# Changing an antibody Fv against a replication initiator domain

The target is the replication initiator A N-terminal domain-containing protein from Eubacteriales.

Target sequence: MKFNYIYGKQAEQYDYLYIPKAFMKEELFKSMTASAKIMYAVLMEKQQKSVEMGWIDEKDHAYILANIVAIGTELNWDEAEVLAAVEELERFGLVEIAEKSEDIKLYLKRFV

Starting Fv, numbered sequentially along each chain: VH: DVQLQESGPGLVKPSQSLSLTCTVTGYSISSINKLNWIRQFPGNKLEWMGYIDYRGSTVYNPSLKSRISITRDTSKNQFFLQLNSVTTEDTATYYCAIYDFSKQYWGQGTLVTVSA VL: DIVLTQSPTIMSVSPGEKVTLTCSASSSVNQAFMYWYQQKPGSSPKVWIYSMSRLASGVPARFSGSGSGTSYSLTISSMEAEDAASYFCLQESSTPYTFGGGTKLELK

Computed backbone of the complex, before any changes:
């Protein structure tokens, strides 16, 4: 792979993960790790697919089925790093763990 | 319905080993968790001793690293503490606890007295 | 090791008064991993507040938690007799996990 300058007429060509700027601005998130911020963005991307996947419970709450190994492969993180980031989000209140089986069933929370 | 029960000798002589068992009901210790030992000294000071996680990996308090061993038996749904070369300063109430993400389950504690 | 300091060791408070218990850390702590425990004589410690400000199940709404970095507090808006207990802070931000020395809260 070669790396070049970005020229002024080039269109945007990359996929992006979107990290809420609130994580950098709000006092509540002052101590949040970079790994947790990245994990939130990854989970938010998966959340956008929840309707397509039918991941909606009886109360119309959208959920995610998080495969820890698959997420680790996607991010080049080991399983312990993935779980630590998910745990940090749960501690902050941004994730609620519903079930733990082959996948972790979880609810992602919005920040307002 | 999650219950943790500590068991083992209440009296141990100096220089011997302290061995405790935590028996768990209503929760599978092979799920994603950290299985912890905490002790409380006379005078109420609390000390985290270490954990073993669901993968079998251990993390110990450095103050105890050369003396402590935490193990588990998932088939019996039990985990164990061994503290070697005890002194009277190891007299404490010993608690087992499961950390399941932010949720915690604690045993009722067992007093271990180290005395000649 | 992160040292958590709680002062005073004993605090006497009249019924209905506002109570503020403090916990100071020797270095910055991720607030998401700050806990408060309540312990009454003869019982194990109970999680009272987790993740700095989140109340454990069954904890009365008169309790609240706040803080960031090196400074944390537990507040009781109006002291009740049942609140008399020892309170400990704990950090799980880095190993070894460490407890504060505790504050014994007494009803005056």
């Amino acid at each position: 792979m070669k790396f070049n300058y970005i020229y002024g007429k080039q269109a945007e060509q990359y996929d992006y993960l979107y990290i809420p700027k609130a994580f950098m601005k709000e006092e509540l998130f002052k101590s949040m790790t970079a790994s947790a911020k990245i994990m939130y963005a990854v989970l938010m991307e998966k959340q956008q697919k929840s309707v397509e996947m039918g991941w909606i419970d009886e109360k119309d709450h959208a959920y995610i089925l998080a495969n820890i190994v698959a997420i680790g492969t996607e991010l080049n993180w080991d399983e312990a790093e993935v779980l630590a980031a998910v745990e940090e989000l749960e501690r902050f209140g941004l994730v609620e763990i519903a079930e733990k089986s082959e996948d972790i069933k979880l609810y992602l929370k919005r920040f307002v | 319905d999650v219950q943790l029960q500590e068991s083992g000798p209440g009296l141990v002589k100096p220089s011997q080993s302290l061995s405790l068992t935590c028996t768990v009901t209503g929760y599978s210790i092979s799920s994603i968790n950290k299985l912890n030992w905490i002790r409380q000294f006379p005078g109420n000071k609390l000390e985290w001793m270490g954990y073993i996680d669901y993968r079998g990996s251990t993390v110990y308090n450095p103050s105890l690293k050369s003396r402590i061993s935490i193990t588990r038996d998932t088939s019996k749904n039990q985990f164990f503490l061994q503290l070697n070369s005890v002194t009277t300063e190891d007299t404490a109430t010993y608690y087992c606890a499961i950390y399941d993400f932010s949720k915690q389950y604690w045993g009722q504690g067992t007093l271990v007295t180290v005395s000649a | 090791d992160i040292v958590l300091t709680q002062s005073p060791t004993i605090m006497s408070v009249s019924p209905g008064e506002k109570v503020t218990l403090t916990c100071s850390a020797s270095s910055s702590v991720n607030q998401a991993f700050m806990y408060w425990y309540q312990q009454k004589p003869g019982s194990s410690p109970k999680v009272w507040i987790y993740s700095m400000s989140r109340l454990a199940s069954g904890v009365p709404a008169r309790f609240s938690g706040s803080g960031s970095g090196t400074s944390y507090s537990l507040t009781i808006s109006s002291m009740e007799a049942e609140d008399a207990a020892s309170y400990f802070c704990l950090q799980e931000s880095s190993t070894p996990y460490t407890f504060g020395g505790g504050t014994k809260l007494e009803l005056k």

All structures and binding changes here come from a model's assessment of each mutant's interface, not from measurement.

## 1. Light-chain A32Q

Light-chain A32, in CDR-L1, rests against target R91 and F92. What does A32Q do?

Prediction: The change is expected to hurt binding badly, and the starting design remains the working design. The model finds no reliable way to dock the mutant. Glutamine is longer and more polar than alanine and probably does not fit this close to the target's aromatic ring.

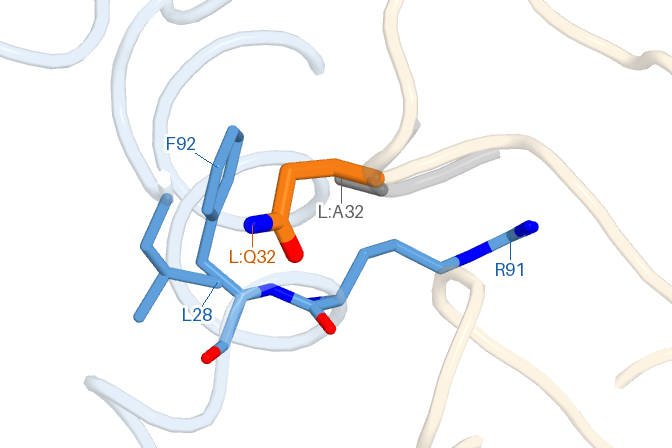
Light-chain A32Q, overlaid on the starting pose near target L28, R91 and F92, with the old side chain gray, the new one orange and target residues blue. Only one of the repeated predictions is pictured each time, with dashes for its possible hydrogen bonds; some don't hold up in repeat predictions, and the text doesn't count them.

## 2. Heavy-chain L35G

Heavy-chain L35, in CDR-H1, has no lasting contact with the target. Does L35G matter?

Prediction: It is expected to help, and this mutant becomes the working design. G35 also stays clear of the target, but heavy-chain Y27 and S31 gain hydrogen bonds to target K100. Removing the leucine side chain may let the loop settle differently around that lysine.

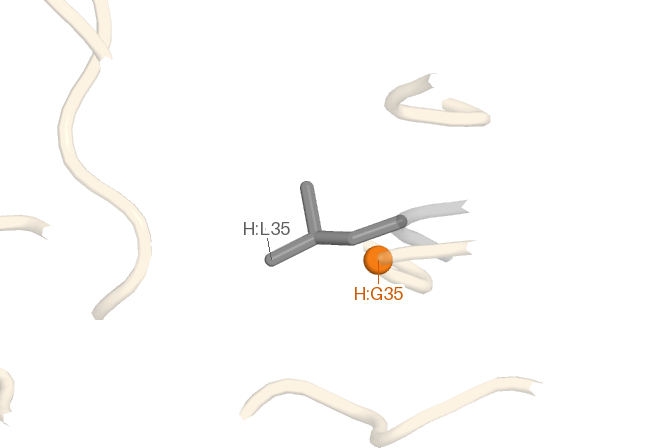
Heavy-chain L35G, with no target residue near enough to draw.

## 3. Light-chain A32Q with heavy-chain G35

Light-chain A32 still lies against target R91 and F92. How does A32Q fare in the new working design?

Prediction: Again it is expected to hurt severely, and alanine stays. The binding mode is as uncertain as before, which suggests a local shortage of room that the heavy-chain change does not relieve.

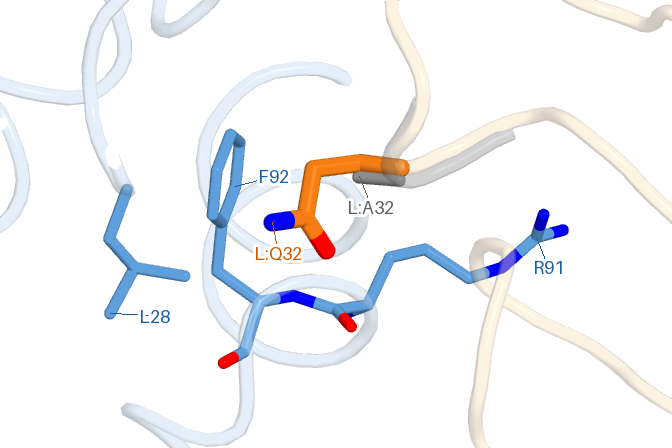
Light-chain A32Q, overlaid on the working design's pose beside target L28, R91 and F92.

## 4. Heavy-chain F101M

Heavy-chain F101, in CDR-H3, contacts target V86, E87, E90, I97 and K100, and its backbone hydrogen-bonds to target R91. What follows from F101M?

Prediction: This change is expected to hurt greatly and is dropped. No dependable complex emerges. Methionine is hydrophobic too, but its flexible chain probably cannot fill the site between target helix and strand as a flat, rigid ring does.

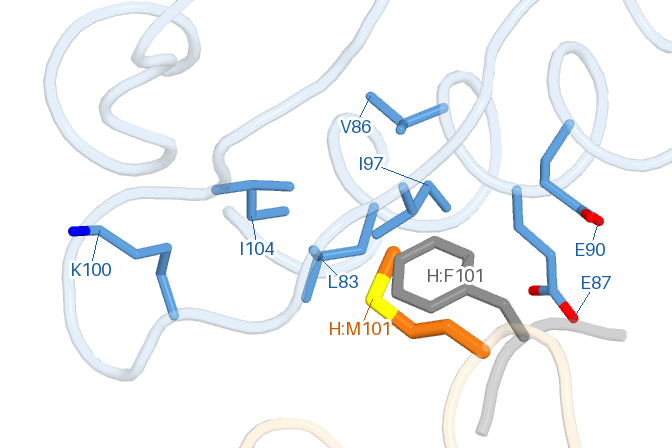
Heavy-chain F101M among target V86, E87, E90, I97 and K100.

## 5. Heavy-chain S31T and light-chain F33Y

Heavy-chain S31 hydrogen-bonds to target K100, while light-chain F33 lies along target E87, E88 and R91. What happens with heavy-chain S31T plus light-chain F33Y?

Prediction: The pair is expected to hurt sharply, so neither is kept. The model cannot place the Fv with confidence. One change adds a methyl group and the other a hydroxyl, and this mutant cannot show whether either alone is responsible.

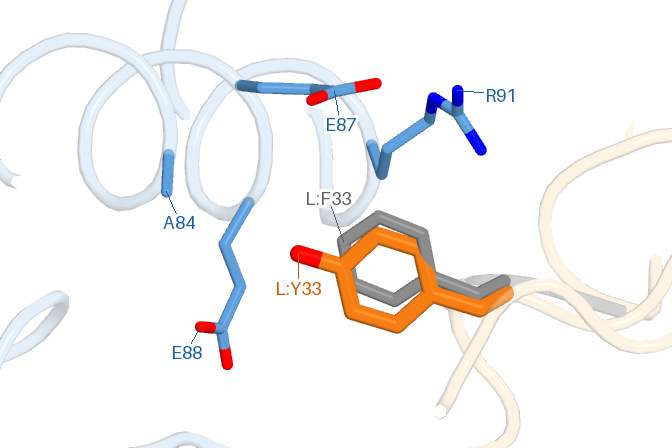
Light-chain F33Y, overlaid on the working design's pose near target A84, E87, E88 and R91.

## 6. Heavy-chain F101L and light-chain R54K

Heavy-chain F101 occupies the site by target V86 and I97. Light-chain R54, in CDR-L2, hydrogen-bonds to the backbone of target E90 and R91. How do F101L and R54K perform together?

Prediction: They are expected to hurt a great deal, and the working design stands. The pose becomes unreliable. Loss of the aromatic ring is a plausible cause, given heavy-chain F101M, though the lysine's part is not separated here.

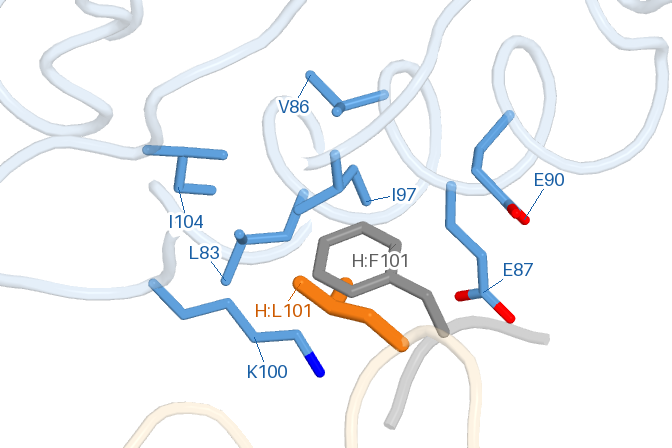
Heavy-chain F101L beside target V86, E87, E90, I97 and K100.

## 7. Heavy-chain D100N and F101Y, light-chain V29F and S51T

Heavy-chain D100 forms a salt bridge with target K100, and heavy-chain F101 lies against target V86 and I97. Light-chain V29 grazes target S31, and light-chain S51 hydrogen-bonds to the backbone of target R91. What comes of heavy-chain D100N and F101Y with light-chain V29F and S51T?

Prediction: The set is expected to hurt heavily and is discarded. No trustworthy pose is found. Asparagine removes the charge facing the target lysine, and the other changes add bulk, so several causes are possible.

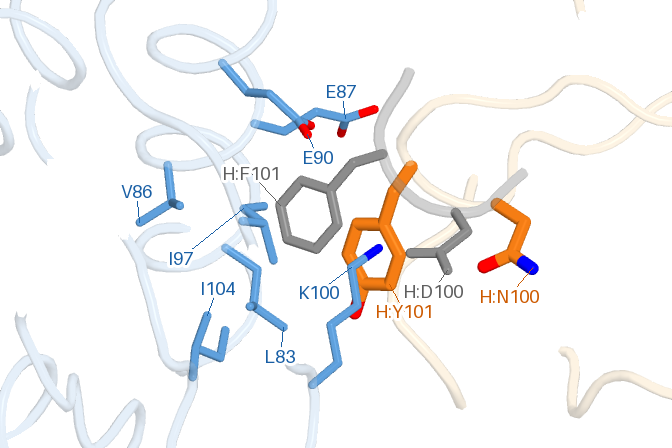
Heavy-chain F101Y and D100N near target V86, E87, I97 and K100.

## 8. Heavy-chain D53T and Y99F, light-chain Q31I and F33Y

Heavy-chain D53 and Y99 make no persistent target contact. Light-chain Q31 hydrogen-bonds to target S31 and the backbone of target L28, and light-chain F33 touches target E87, E88 and R91. What is the effect of heavy-chain D53T and Y99F with light-chain Q31I and F33Y?

Prediction: Together they are expected to help, and all four enter the working design. Light-chain I31 nestles against target L28 and F92, while its backbone hydrogen-bonds to target S31. Light-chain Y33 retains contact with target E88 and R91. Heavy-chain T53 and F99 remain out of contact, and heavy-chain K34 loses its salt bridge to target E87.

Covering a hydrophobic patch with isoleucine may explain the gain, but no change is isolated. Light-chain Y33 is tolerated here, which shifts suspicion in mutant 5 toward heavy-chain S31T.

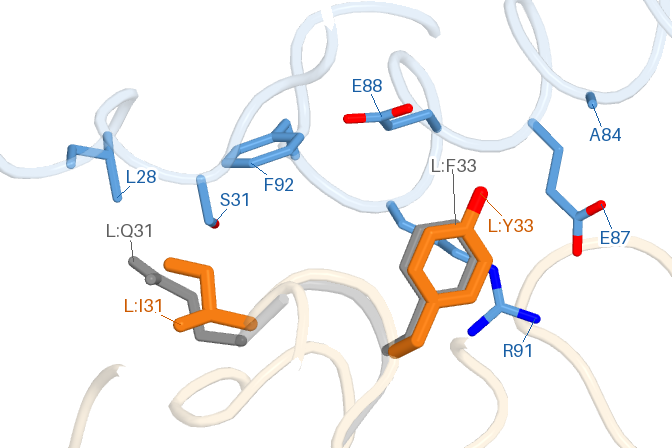
Light-chain F33Y and Q31I with target L28, S31, E88, R91 and F92.

## 9. Heavy-chain I32S and D100N, light-chain I31L and Y33L

Heavy-chain I32 touches target L83 and I104, and its backbone hydrogen-bonds to target K100, the salt-bridge partner of heavy-chain D100. Light-chain I31 covers target L28 and F92, and light-chain Y33 meets target E88 and R91. Where do heavy-chain I32S and D100N with light-chain I31L and Y33L lead?

Prediction: This mutant is expected to hurt binding markedly and is set aside. Its placement on the target is unresolved. Giving up a hydrophobic side chain, a charge and an aromatic ring probably weakens several parts of the interface at once.

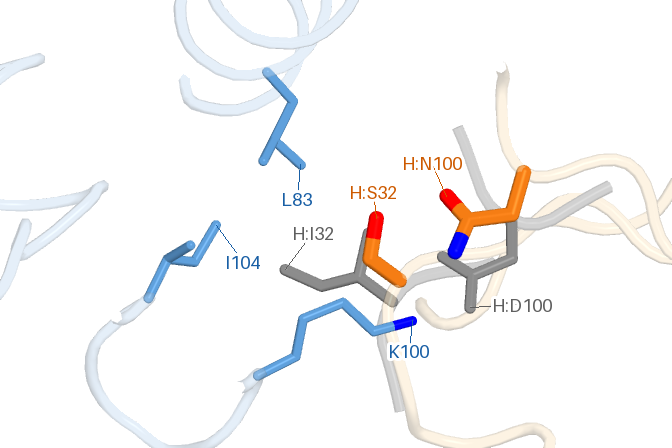
Heavy-chain I32S and D100N, overlaid on the working design's pose by target L83, K100 and I104.

## 10. Heavy-chain I32L and Y54K, light-chain I31V and E92D

Heavy-chain I32 and Y54 both touch target L83, and Y54 hydrogen-bonds to target E79. Light-chain I31 sits on target L28 and F92. Light-chain E92 forms a salt bridge with target R91 but lies near the like-charged target E87. What results from heavy-chain I32L and Y54K with light-chain I31V and E92D?

Prediction: The combination is expected to hurt severely, and none of it is retained. The model settles on no convincing pose. Lysine could in principle pair with target E79, but poorer hydrophobic fit around target L83 or L28 may matter more.

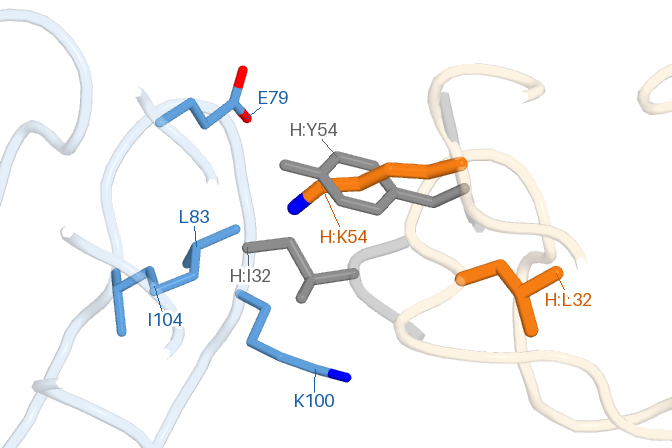
Heavy-chain Y54K and I32L, overlaid on the working design's pose near target E79, L83, K100 and I104.

## 11. Heavy-chain S102T

Heavy-chain S102, in CDR-H3, hydrogen-bonds to target E90 through both backbone and side chain, and touches target R91. What does S102T do?

Prediction: It is expected to hurt greatly, so serine stays. Threonine preserves those interactions and also presses against target E90. The contacts do not explain the decline, though the extra methyl group may strain a tight fit.

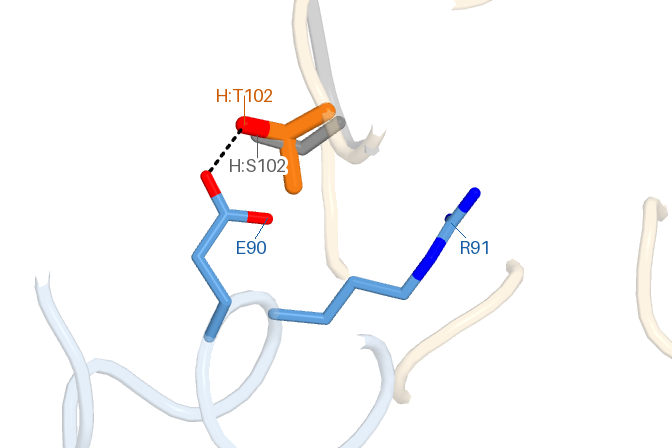
Heavy-chain S102T next to target E90 and R91.

## 12. Light-chain R54K

Light-chain R54 hydrogen-bonds to the backbone of target E90 and R91. What happens with R54K alone?

Prediction: Binding is expected to stay about the same, and the working design keeps arginine. Lysine only brushes target R91, F92 and G93, so the lost hydrogen bonds seem dispensable. This points to heavy-chain F101L as the main problem in mutant 6.

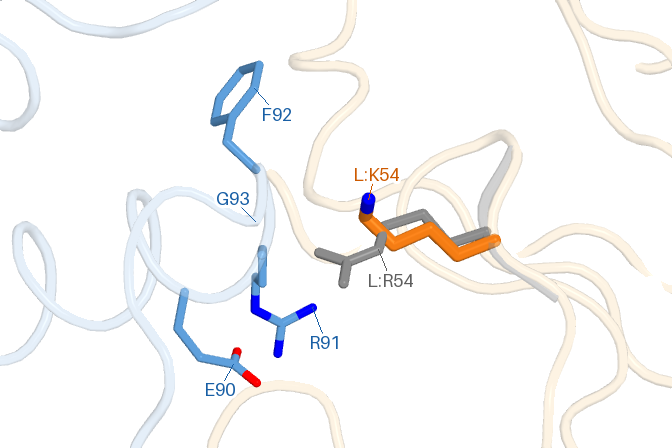
Light-chain R54K near target E90, R91, F92 and G93.

## 13. Heavy-chain R55L and S102D, light-chain N30L and I31T

Heavy-chain R55 forms a salt bridge with target E79, and heavy-chain S102 hydrogen-bonds to target E90. Light-chain N30 hydrogen-bonds to target S31 and E88, while light-chain I31 contacts target L28 and F92. How do heavy-chain R55L and S102D fare with light-chain N30L and I31T?

Prediction: These changes are expected to hurt badly and are not adopted. The docking is too uncertain to show contacts. The leucines remove polar partners, aspartate would face a target glutamate, and threonine offers less hydrophobic surface; any of these could contribute.

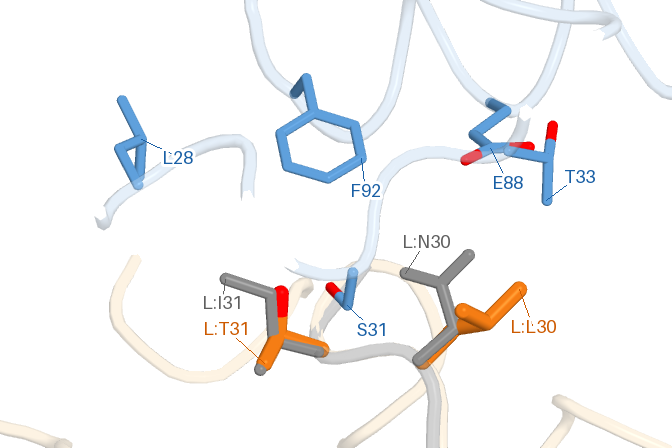
Light-chain N30L and I31T, overlaid on the working design's pose among target L28, S31, T33, E88 and F92.

## 14. Light-chain S51L

Light-chain S51, in CDR-L2, hydrogen-bonds to the backbone of target R91. What is the effect of S51L?

Prediction: The change is expected to hurt, and serine is retained. Leucine reaches target F92, but the hydrogen bond disappears and heavy-chain S102 loses contact with target R91. The added hydrophobic contact apparently does not replace a small polar group's fit against the helix end.

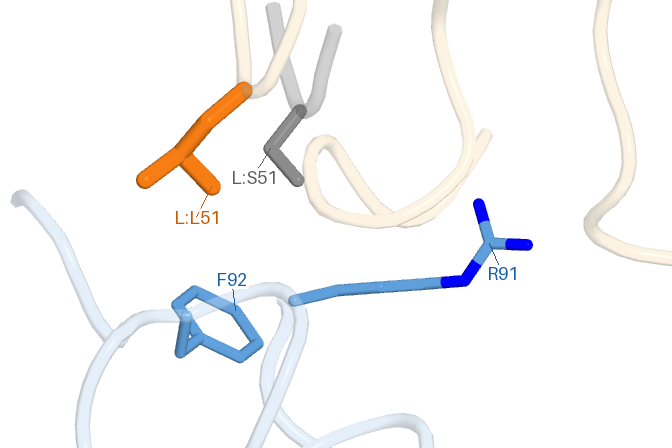
Light-chain S51L beside target R91 and F92.

## 15. Heavy-chain I32L and D100P, light-chain A32K and Y35F

Heavy-chain I32 contacts target L83 and I104, and heavy-chain D100 pairs with target K100. Light-chain A32 touches target F92, and light-chain Y35 lies against target R91 and hydrogen-bonds to it. What follows from heavy-chain I32L and D100P with light-chain A32K and Y35F?

Prediction: The set is expected to hurt drastically, leaving the working design unchanged. No credible binding mode is found. Lysine may crowd the spot that did not accept glutamine, and proline removes a charge while constraining CDR-H3, but their effects cannot be separated.

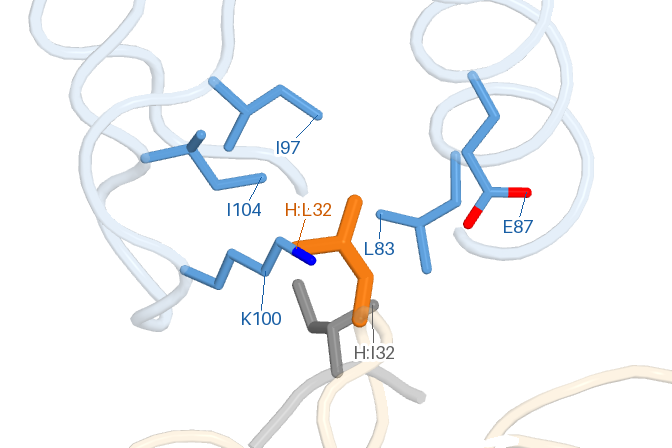
Heavy-chain I32L near target L83, K100 and I104.

## 16. Light-chain Y35Q and E92D

Light-chain Y35 touches and hydrogen-bonds to target R91. Light-chain E92, in CDR-L3, forms a salt bridge with the same arginine while sitting close to target E87. What do Y35Q and E92D do together?

Prediction: They are expected to help, and both join the working design. Light-chain D92 keeps the salt bridge without the close approach to target E87, while Q35 only skims target R91. Heavy-chain F101 loses its backbone hydrogen bond to that arginine, and heavy-chain S102 loses contact with it. Reduced repulsion from the shorter acid may outweigh these losses, although neither change is tested alone.

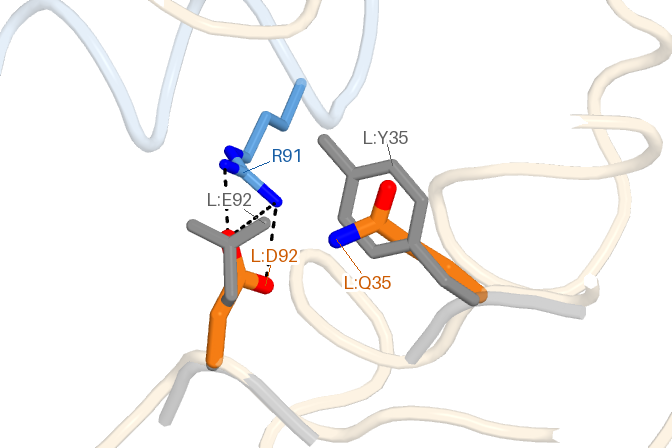
Light-chain E92D and Y35Q around target R91.

## What the predictions favor

The best design overall is mutant 16, carrying heavy-chain L35G, D53T and Y99F and light-chain Q31I, F33Y, Y35Q and E92D. It has a confidently modelled interface and is predicted to bind far better than the starting Fv.

Final sequence: VH: DVQLQESGPGLVKPSQSLSLTCTVTGYSISSINKGNWIRQFPGNKLEWMGYITYRGSTVYNPSLKSRISITRDTSKNQFFLQLNSVTTEDTATYYCAIFDFSKQYWGQGTLVTVSA VL: DIVLTQSPTIMSVSPGEKVTLTCSASSSVNIAYMQWYQQKPGSSPKVWIYSMSRLASGVPARFSGSGSGTSYSLTISSMEAEDAASYFCLQDSSTPYTFGGGTKLELK

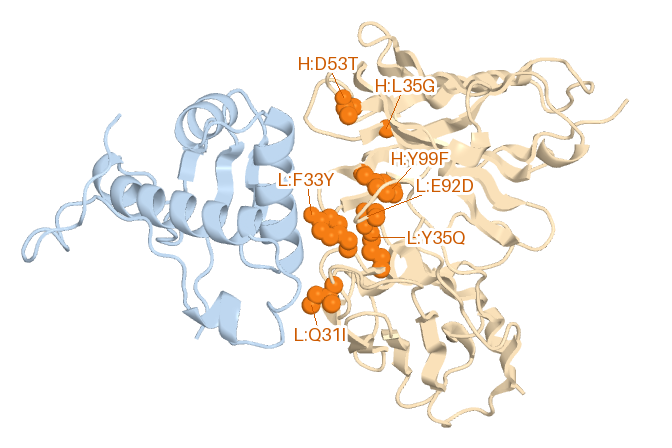
The final complex, with the target pale blue, the Fv pale orange and side chains that differ from the start as orange spheres.

Single changes give the firmest guidance. The predictions favor phenylalanine at heavy-chain 101 against target V86 and I97, and small residues along the target's E90–F92 stretch: serine at heavy-chain 102 and light-chain 51, and alanine at light-chain 32. Glycine is favored over leucine at heavy-chain 35, apparently indirectly, while light-chain 54 accepts arginine or lysine.

Other preferences rest on grouped changes and modelled contacts. Target K100 is met by an acid at heavy-chain 100 and hydrogen bonds from CDR-H1. Target R91 is met by a short acid at light-chain 92 and an aromatic ring at light-chain 33. Isoleucines at heavy-chain 32 and light-chain 31 cover the target's L83/I104 and L28/F92 patches, respectively. Polar partners complete the interface: heavy-chain Y54 and R55 for target E79, and light-chain N30 for target S31 and E88.

The predictions argue against enlarging the small contact residues, replacing the heavy-chain F101 ring with an aliphatic chain and, more tentatively, placing acids close to target E87 or E90.